The target is an S24 family peptidase from Klebsiella.

Target sequence: MNTGGEHEAKVQSRNSASDTFRVDVLDLTVSAGPGIINNEFIEVLRSVEYSESDARQMFNGRKADQIRIINVRGDSMSGTIEPGDLLFVDISVQRFDGDGIYAFLYDETAHVKRLQMMKDKLIVISDNKTYVPWEPIEKDEMNRVFVFGKVIGSMPQTYRKHG

Starting binder: NSMADLIDLFERLGKKKDYFNMVLVAIMMIQKVRQDPDISEEEKKRLVALLKDTIDVLKEKVREQRAQ

Folding the sequences together gives this model.
Amino acid sequence: MNTGGEHEAKVQSRNSASDTFRVDVLDLTVSAGPGIINNEFIEVLRSVEYSESDARQMFNGRKADQIRIINVRGDSMSGTIEPGDLLFVDISVQRFDGDGIYAFLYDETAHVKRLQMMKDKLIVISDNKTYVPWEPIEKDEMNRVFVFGKVIGSMPQTYRKHG
Amino acid sequence: NSMADLIDLFERLGKKKDYFNMVLVAIMMIQKVRQDPDISEEEKKRLVALLKDTIDVLKEKVREQRAQ
């Protein structure tokens, strides 16, 4: 029995060679135009390293390959998530897994919205209340929802100098 | 959604040349593979590597689209 082999593989994904935790950043920038689908979040195509202690606090024991960072372009979640913020997304969550903020595709367009389950209906909420709420997604329409992941945190990207 | 649903979505996005959303779907496919108990660990590694290579190609296509 080689329990170290399987643990080593999992530890390797957690930076077994250093005190760093690498998270892939997805820059999802899509320009508006004919045949191009607008998306509400900005992809960042690079990786970022965090110390193990920072990662423990920020990601609550999740593995690095469970996390993706995306930028937010739209303002539909303003008041909670501002345009330009980095979103930390748990991509191991591929379906509704409790009330919260999700990144998902619906009718081939990417969205970041608050989702709530109310009986058999999925309620889609924009935290920016100037946006009209979606009609609830009925049980027979759930196959149109493709969950990319659950948002576990956000971080402002814009530096603002006040002094 | 099943792997079949993801493949269908991936193909529809491909017809539109929506390489950006194809990257998202490919990442979802990786997670589906990783979570599938019926796939051996060796085959998971092979499929994930293939999907990562596909993602790299798609990222380049996204960059080419943005350069037009």
């Amino acid at each position: 029995m080689n329990t170290g082999g399987e643990h080593e593989a999992k530890v390797q994904s957690r930076n077994s060679a250093s005190d760093t935790f690498r998270v892939d950043v997805l820059d999802l920038t899509v320009s508006a135009g004919p045949g191009i689908i607008n998306n509400e979040f900005i992809e960042v195509l690079r990786s970022v390293e965090y110390s193990e202690s920072d990662a423990r606090q920020m990601f609550n024991g999740r593995k690095a390959d469970q996390i993706r960072i995306i930028n937010v372009r739209g303002d539909s979640m303003s008041g909670t998530i501002e345009p330009g913020d980095l979103l930390f997304v748990d991509i191991s969550v591929q379906r509704f897994d409790g009330d919260g903020i999700y990144a998902f595709l619906y009718d081939e367009t990417a969205h970041v919205k608050r989702l709530q389950m109310m009986k058999d209906k999925l309620i889609v909420i924009s935290d920016n209340k100037t946006y009209v709420p979606w009609e609830p997604i009925e049980k027979d329409e759930m196959n149109r929802v493709f969950v990319f992941g659950k948002v576990i945190g956000s971080m402002p990207q814009t530096y603002r100098k006040h002094g | 959604n099943s792997m079949a649903d993801l493949i269908d979505l991936f193909e529809r996005l491909g017809k539109k040349k929506d390489y950006f959303n194809m990257v998202l779907v490919a990442i979802m496919m990786i997670q589906k593979v990783r979570q599938d108990p019926d796939i051996s660990e060796e085959e998971k590694k092979r499929l994930v590597a293939l999907l990562k290579d596909t993602i790299d190609v798609l990222k380049e296509k996204v960059r080419e689209q943005r350069a037009q």

Every complex described here is a computer model, and every outcome is a prediction rather than a measurement.

## Candidate 1: L6H+L9Y

L6 and L9, in the binder's first helix, both rest against target F146. Predicted affinity decreases sharply with L6H+L9Y, so the starting design remains the parent, the best design so far. The model finds no reliable binding arrangement. More polar rings may suit F146 less well than leucines do, though either replacement could be responsible.

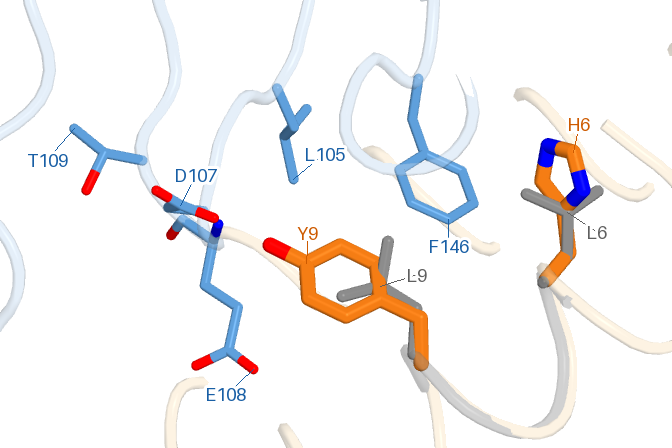
L6H+L9Y overlaid on the parent's pose near target E108 and F146, with old side chains gray, new ones orange and target residues blue. In every panel, a dashed line is a polar contact in that particular model; the text counts only contacts that most of the models share.

## Candidate 2: I27V

Binder I27, in helix 2, touches target F148. Replacing it with valine is predicted to be damaging, and the parent stays. V27 still reaches F148, and new contacts appear elsewhere, but with one carbon fewer it probably fills this greasy spot less completely.

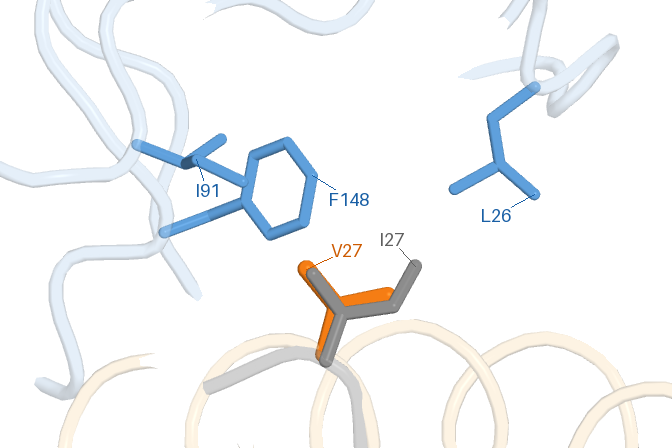
I27V beside target L26, I91 and F148.

## Candidate 3: L9K+L13I+D18N+R34M

In the parent, L9 meets target F146, L13 and more faintly D18 touch target E108, and R34 forms a salt bridge with target D65. This candidate is far less likely to bind, by the model, and is dropped. The binder shifts position: K9 only grazes target L28, and the other new residues make no lasting contact. Burying lysine against F146 would be costly, which may contribute.

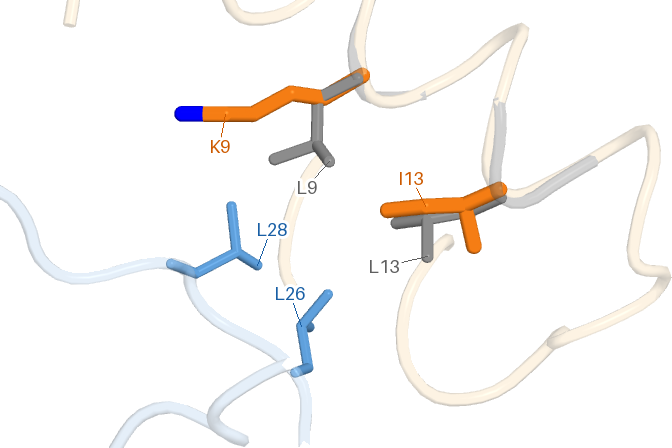
L9K and L13I near target L26 and L28, with the parent overlaid on the new pose.

## Candidate 4: D18I

D18 sits in the loop after the binder's first helix and just brushes target E108. Predicted binding is greatly reduced by D18I, which is discarded. No dependable complex emerges. So faint a contact hardly explains this; perhaps aspartate supports a turn that branched isoleucine disfavors.

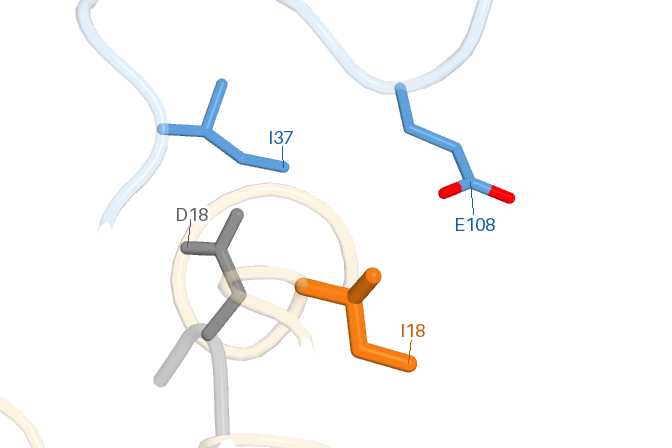
D18I overlaid on the parent's pose near target I37 and E108.

## Candidate 5: R12H

From helix 1, binder R12 makes a salt bridge with target E108. Histidine here is expected to reduce affinity, so arginine stays. The binder docks differently, with H12 out of contact. Shorter and mostly uncharged, histidine is probably a poor partner for the glutamate.

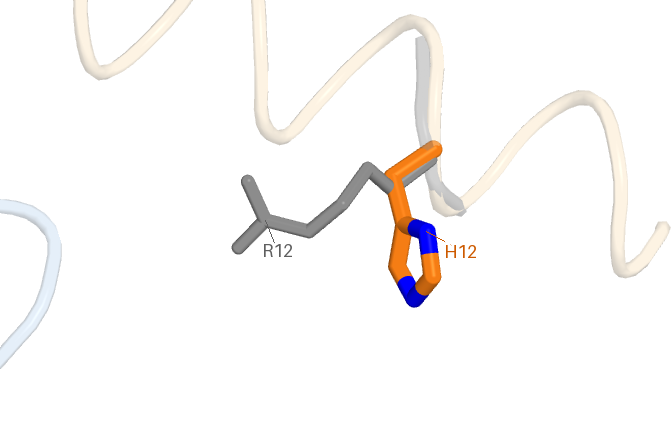
R12H with the parent overlaid on the new pose and no target residue close enough to draw.

## Candidate 6: D8G+K17G+L24M+Q31I

Binder D8 and K17 have no regular partners on the target. In helix 2, L24 lies against target F41, L105 and F148, and Q31 against target I91 and Q94. Predicted affinity increases, and this candidate becomes the parent.

M24 keeps L105 and F148 while trading F41 for target L28, I31 keeps the glutamine's partners, and neither glycine engages the target. Flexible methionine may fit the hydrophobic patch better, and isoleucine may suit I91, but no replacement can be credited individually.

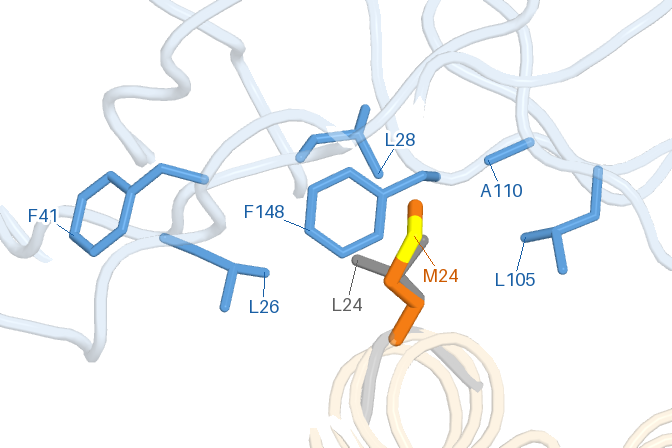
L24M among target L26, L28, F41, L105, A110 and F148.

## Candidate 7: R12Y+R66L

Binder R12 pairs with target E108, while R66, late in helix 3, skims target I42. Together, the replacements are predicted to be severely damaging and are not kept. The model cannot place the binder with confidence. Losing the E108 salt bridge is a plausible cause, as with R12H, although R66L may contribute.

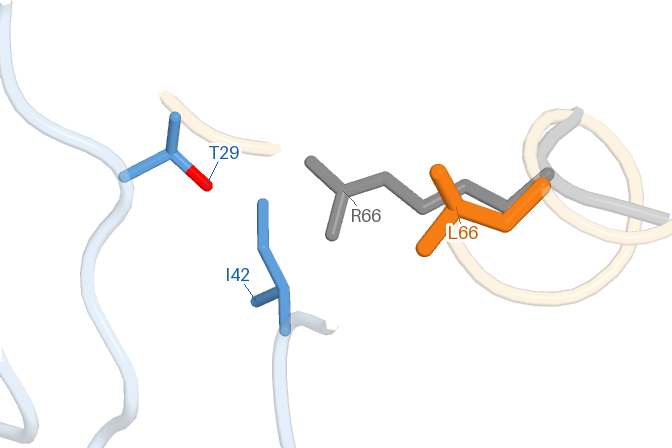
R66L overlaid on the parent's pose near target T29 and I42.

## Candidate 8: F20Q

F20, near the start of the binder's second helix, contacts target L26, D27, L28 and I42. F20Q is predicted to be advantageous and joins the parent. Glutamine keeps the L28 contact and adds a hydrogen bond to the backbone of target T29. Satisfying a backbone group, which a phenyl ring cannot do, seems to outweigh the lost packing.

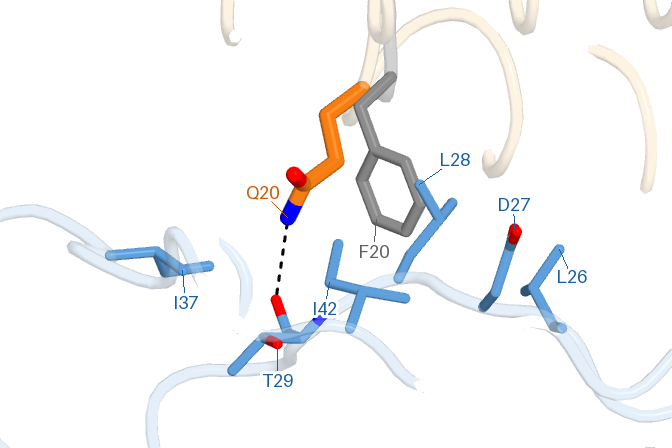
F20Q beside target L26, D27, L28, T29 and I42.

## Candidate 9: D5W+Q20L

Binder D5 lies against target F146, and Q20 holds the hydrogen bond to target T29. Predicted affinity falls steeply, leaving the parent in place. There is no convincing docked structure. Leucine's side chain cannot make that bond, and tryptophan may crowd F146; either could account for the loss.

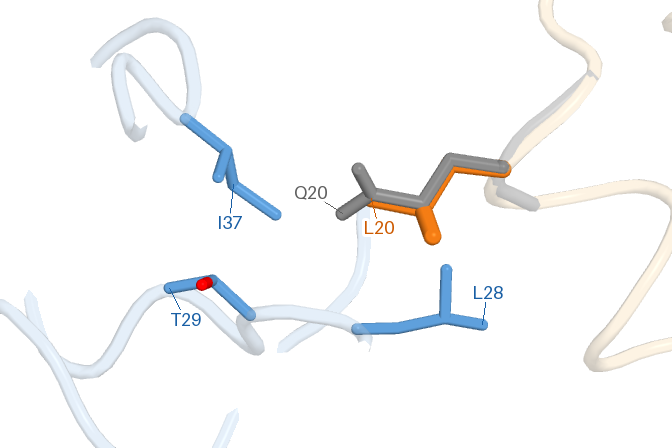
Q20L overlaid on the parent's pose near target L28, T29 and I37.

## Candidate 10: D5Q+L9Q+R12Y+V23L

Binder D5 and L9 share target F146, L9 and R12 meet target E108, and V23 touches target L28. The model rates this candidate much less likely to bind, and it is set aside. Its placement is uncertain. Removing both a hydrophobic contact and a salt bridge from helix 1 may be too much, though the effects cannot be separated.

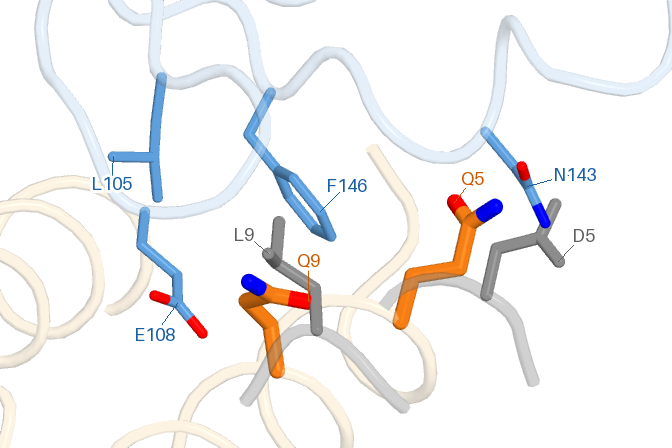
D5Q and L9Q near target L105, E108, N143 and F146.

## Candidate 11: V57I

V57, in the binder's third helix, makes no persistent contact with the target. V57I leaves predicted binding essentially unchanged and is not adopted. Isoleucine also stays clear, so its extra carbon presumably adds nothing to the interface.

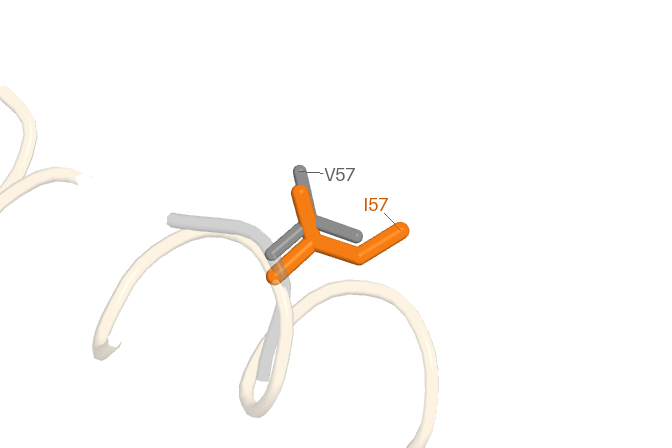
V57I, with no target residue near enough to show.

## Candidate 12: A49K

Binder A49 is another helix 3 residue away from the interface. Lysine is predicted to be tolerated, without a gain that would displace the parent. K49 finds no target partner, which probably explains why the added charge matters little.

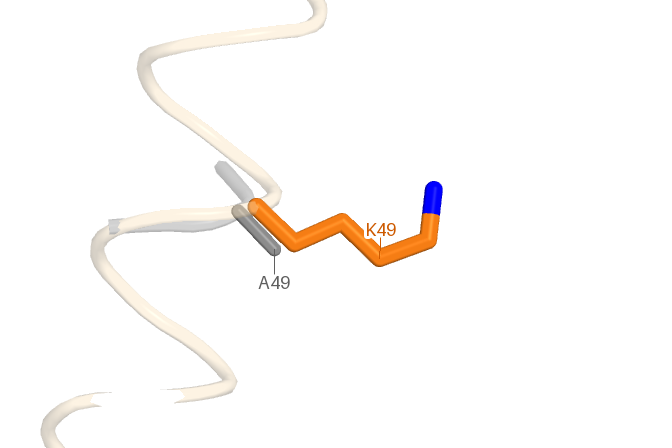
A49K, with no target residue within drawing range.

## Candidate 13: N1Q+K52D

At the binder's tip, N1 touches target F146 and hydrogen-bonds to the backbone of target N143. K52, in helix 3, has no stable target contact. The pair is expected to enhance affinity and is carried forward.

Q1 retains F146 and now bonds to the backbone of target M142 and V145, while binder M28 regains a backbone hydrogen bond to target Q94. D52 stays off the interface. Glutamine's longer reach is a plausible explanation, but N1Q is not tested alone.

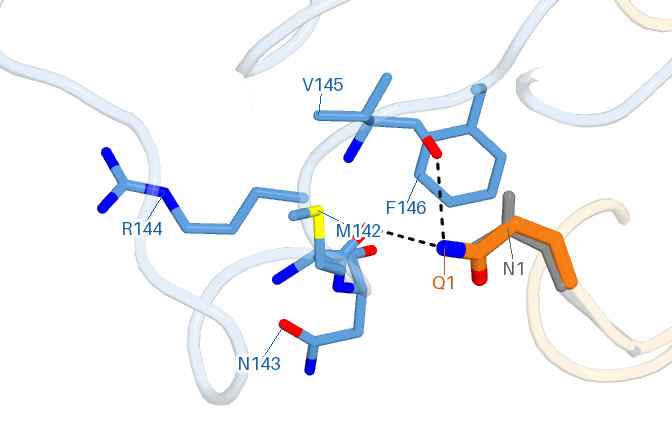
N1Q beside target M142, N143, V145 and F146.

## Candidate 14: L9V

Binder L9 contacts target E108 and F146. Predicted affinity holds about level with valine, and the parent keeps leucine. V9 preserves the F146 contact but loses E108, and binder M24 slips off target L105. A smaller aliphatic side chain appears sufficient here, provided it still reaches F146.

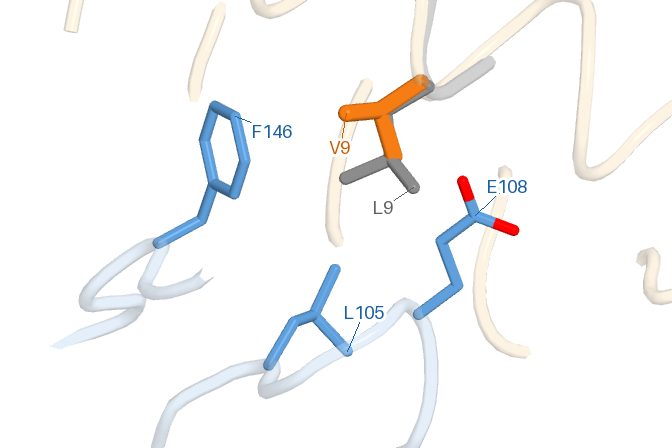
L9V near target L105, E108 and F146.

## Candidate 15: L13R+N21Y+K59R+R66Y

Binder L13 touches target E108, and N21 bonds to that residue's backbone while contacting target L105. K59 grazes target L26, and R66 now forms a salt bridge and a backbone hydrogen bond with target D27. Predicted binding is strongly reduced, so the parent stands. The model settles on no trustworthy complex. Tyrosines at 21 and 66 probably disrupt these polar links, though the other replacements may share the blame.

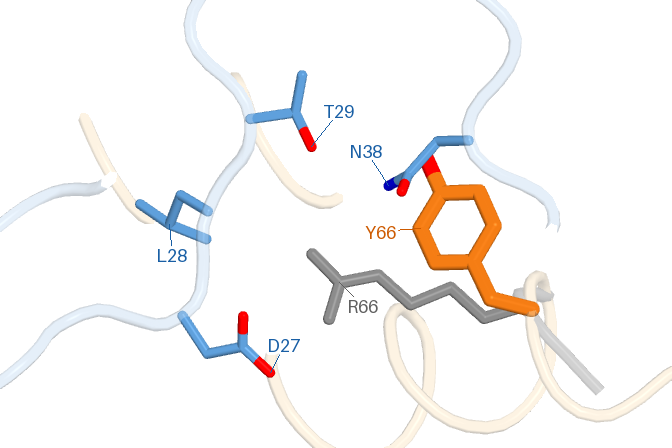
R66Y overlaid on the parent's pose near target D27, L28, T29 and N38.

## Candidate 16: D5N+L6S+K32F+R34L

Binder D5 and L6 flank target F146, while K32 and R34 lightly touch target Q94 and D65, respectively. This combination is expected to reduce affinity drastically and is rejected. Its binding position is unresolved. Small, polar serine may leave F146 poorly covered, but that is only one possible cause.

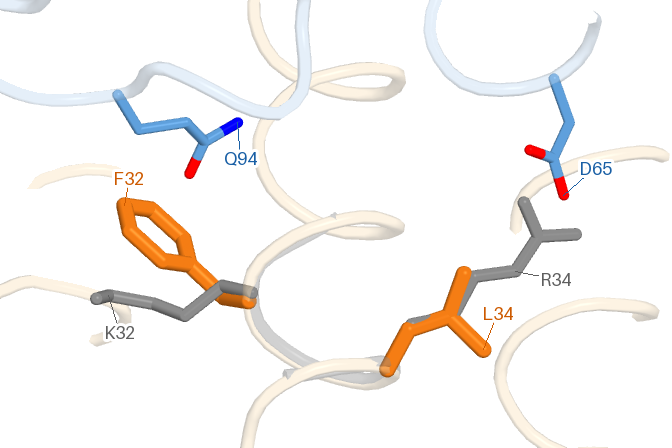
K32F and R34L overlaid on the parent's pose near target D65 and Q94.

## What the target wants

Candidate 13 is the best design overall, with a confidently modeled interface and predicted binding far better than the start's. It carries N1Q+D8G+K17G+F20Q+L24M+Q31I+K52D.

Final binder: QSMADLIGLFERLGKKGDYQNMVMVAIMMIIKVRQDPDISEEEKKRLVALLDDTIDVLKEKVREQRAQ

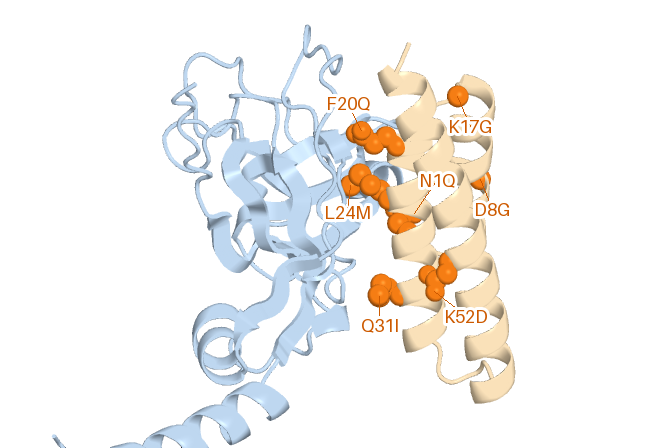
The final complex, with the target pale blue, the binder pale orange and side chains that differ from the start as orange spheres.

The predictions favor hydrophobic cover for target L105, F146 and F148. Binder L6 and L9 meet F146, with valine tolerated at 9, while M24, I27 and M28 gather around F148, with isoleucine preferred to valine at 27. Binder I31 extends this surface to target I91.

Around that center, they favor polar partners. Binder R12 and K16 pair with target E108, and R66 with target D27. The binder's amide side chains, Q1, Q20, N21 and Q35, bond to the target backbone at M142 and V145, T29, E108 and S92, respectively. Of these, Q20 has the clearest support, from a single replacement.

The models argue against removing the charge at binder position 12 or putting isoleucine at 18. Polar or aromatic replacements at 6 and 9 and tyrosines at 21 and 66 also look risky, although they appear only in combinations. The replacements tried at 49 and 57, away from the target, make little predicted difference.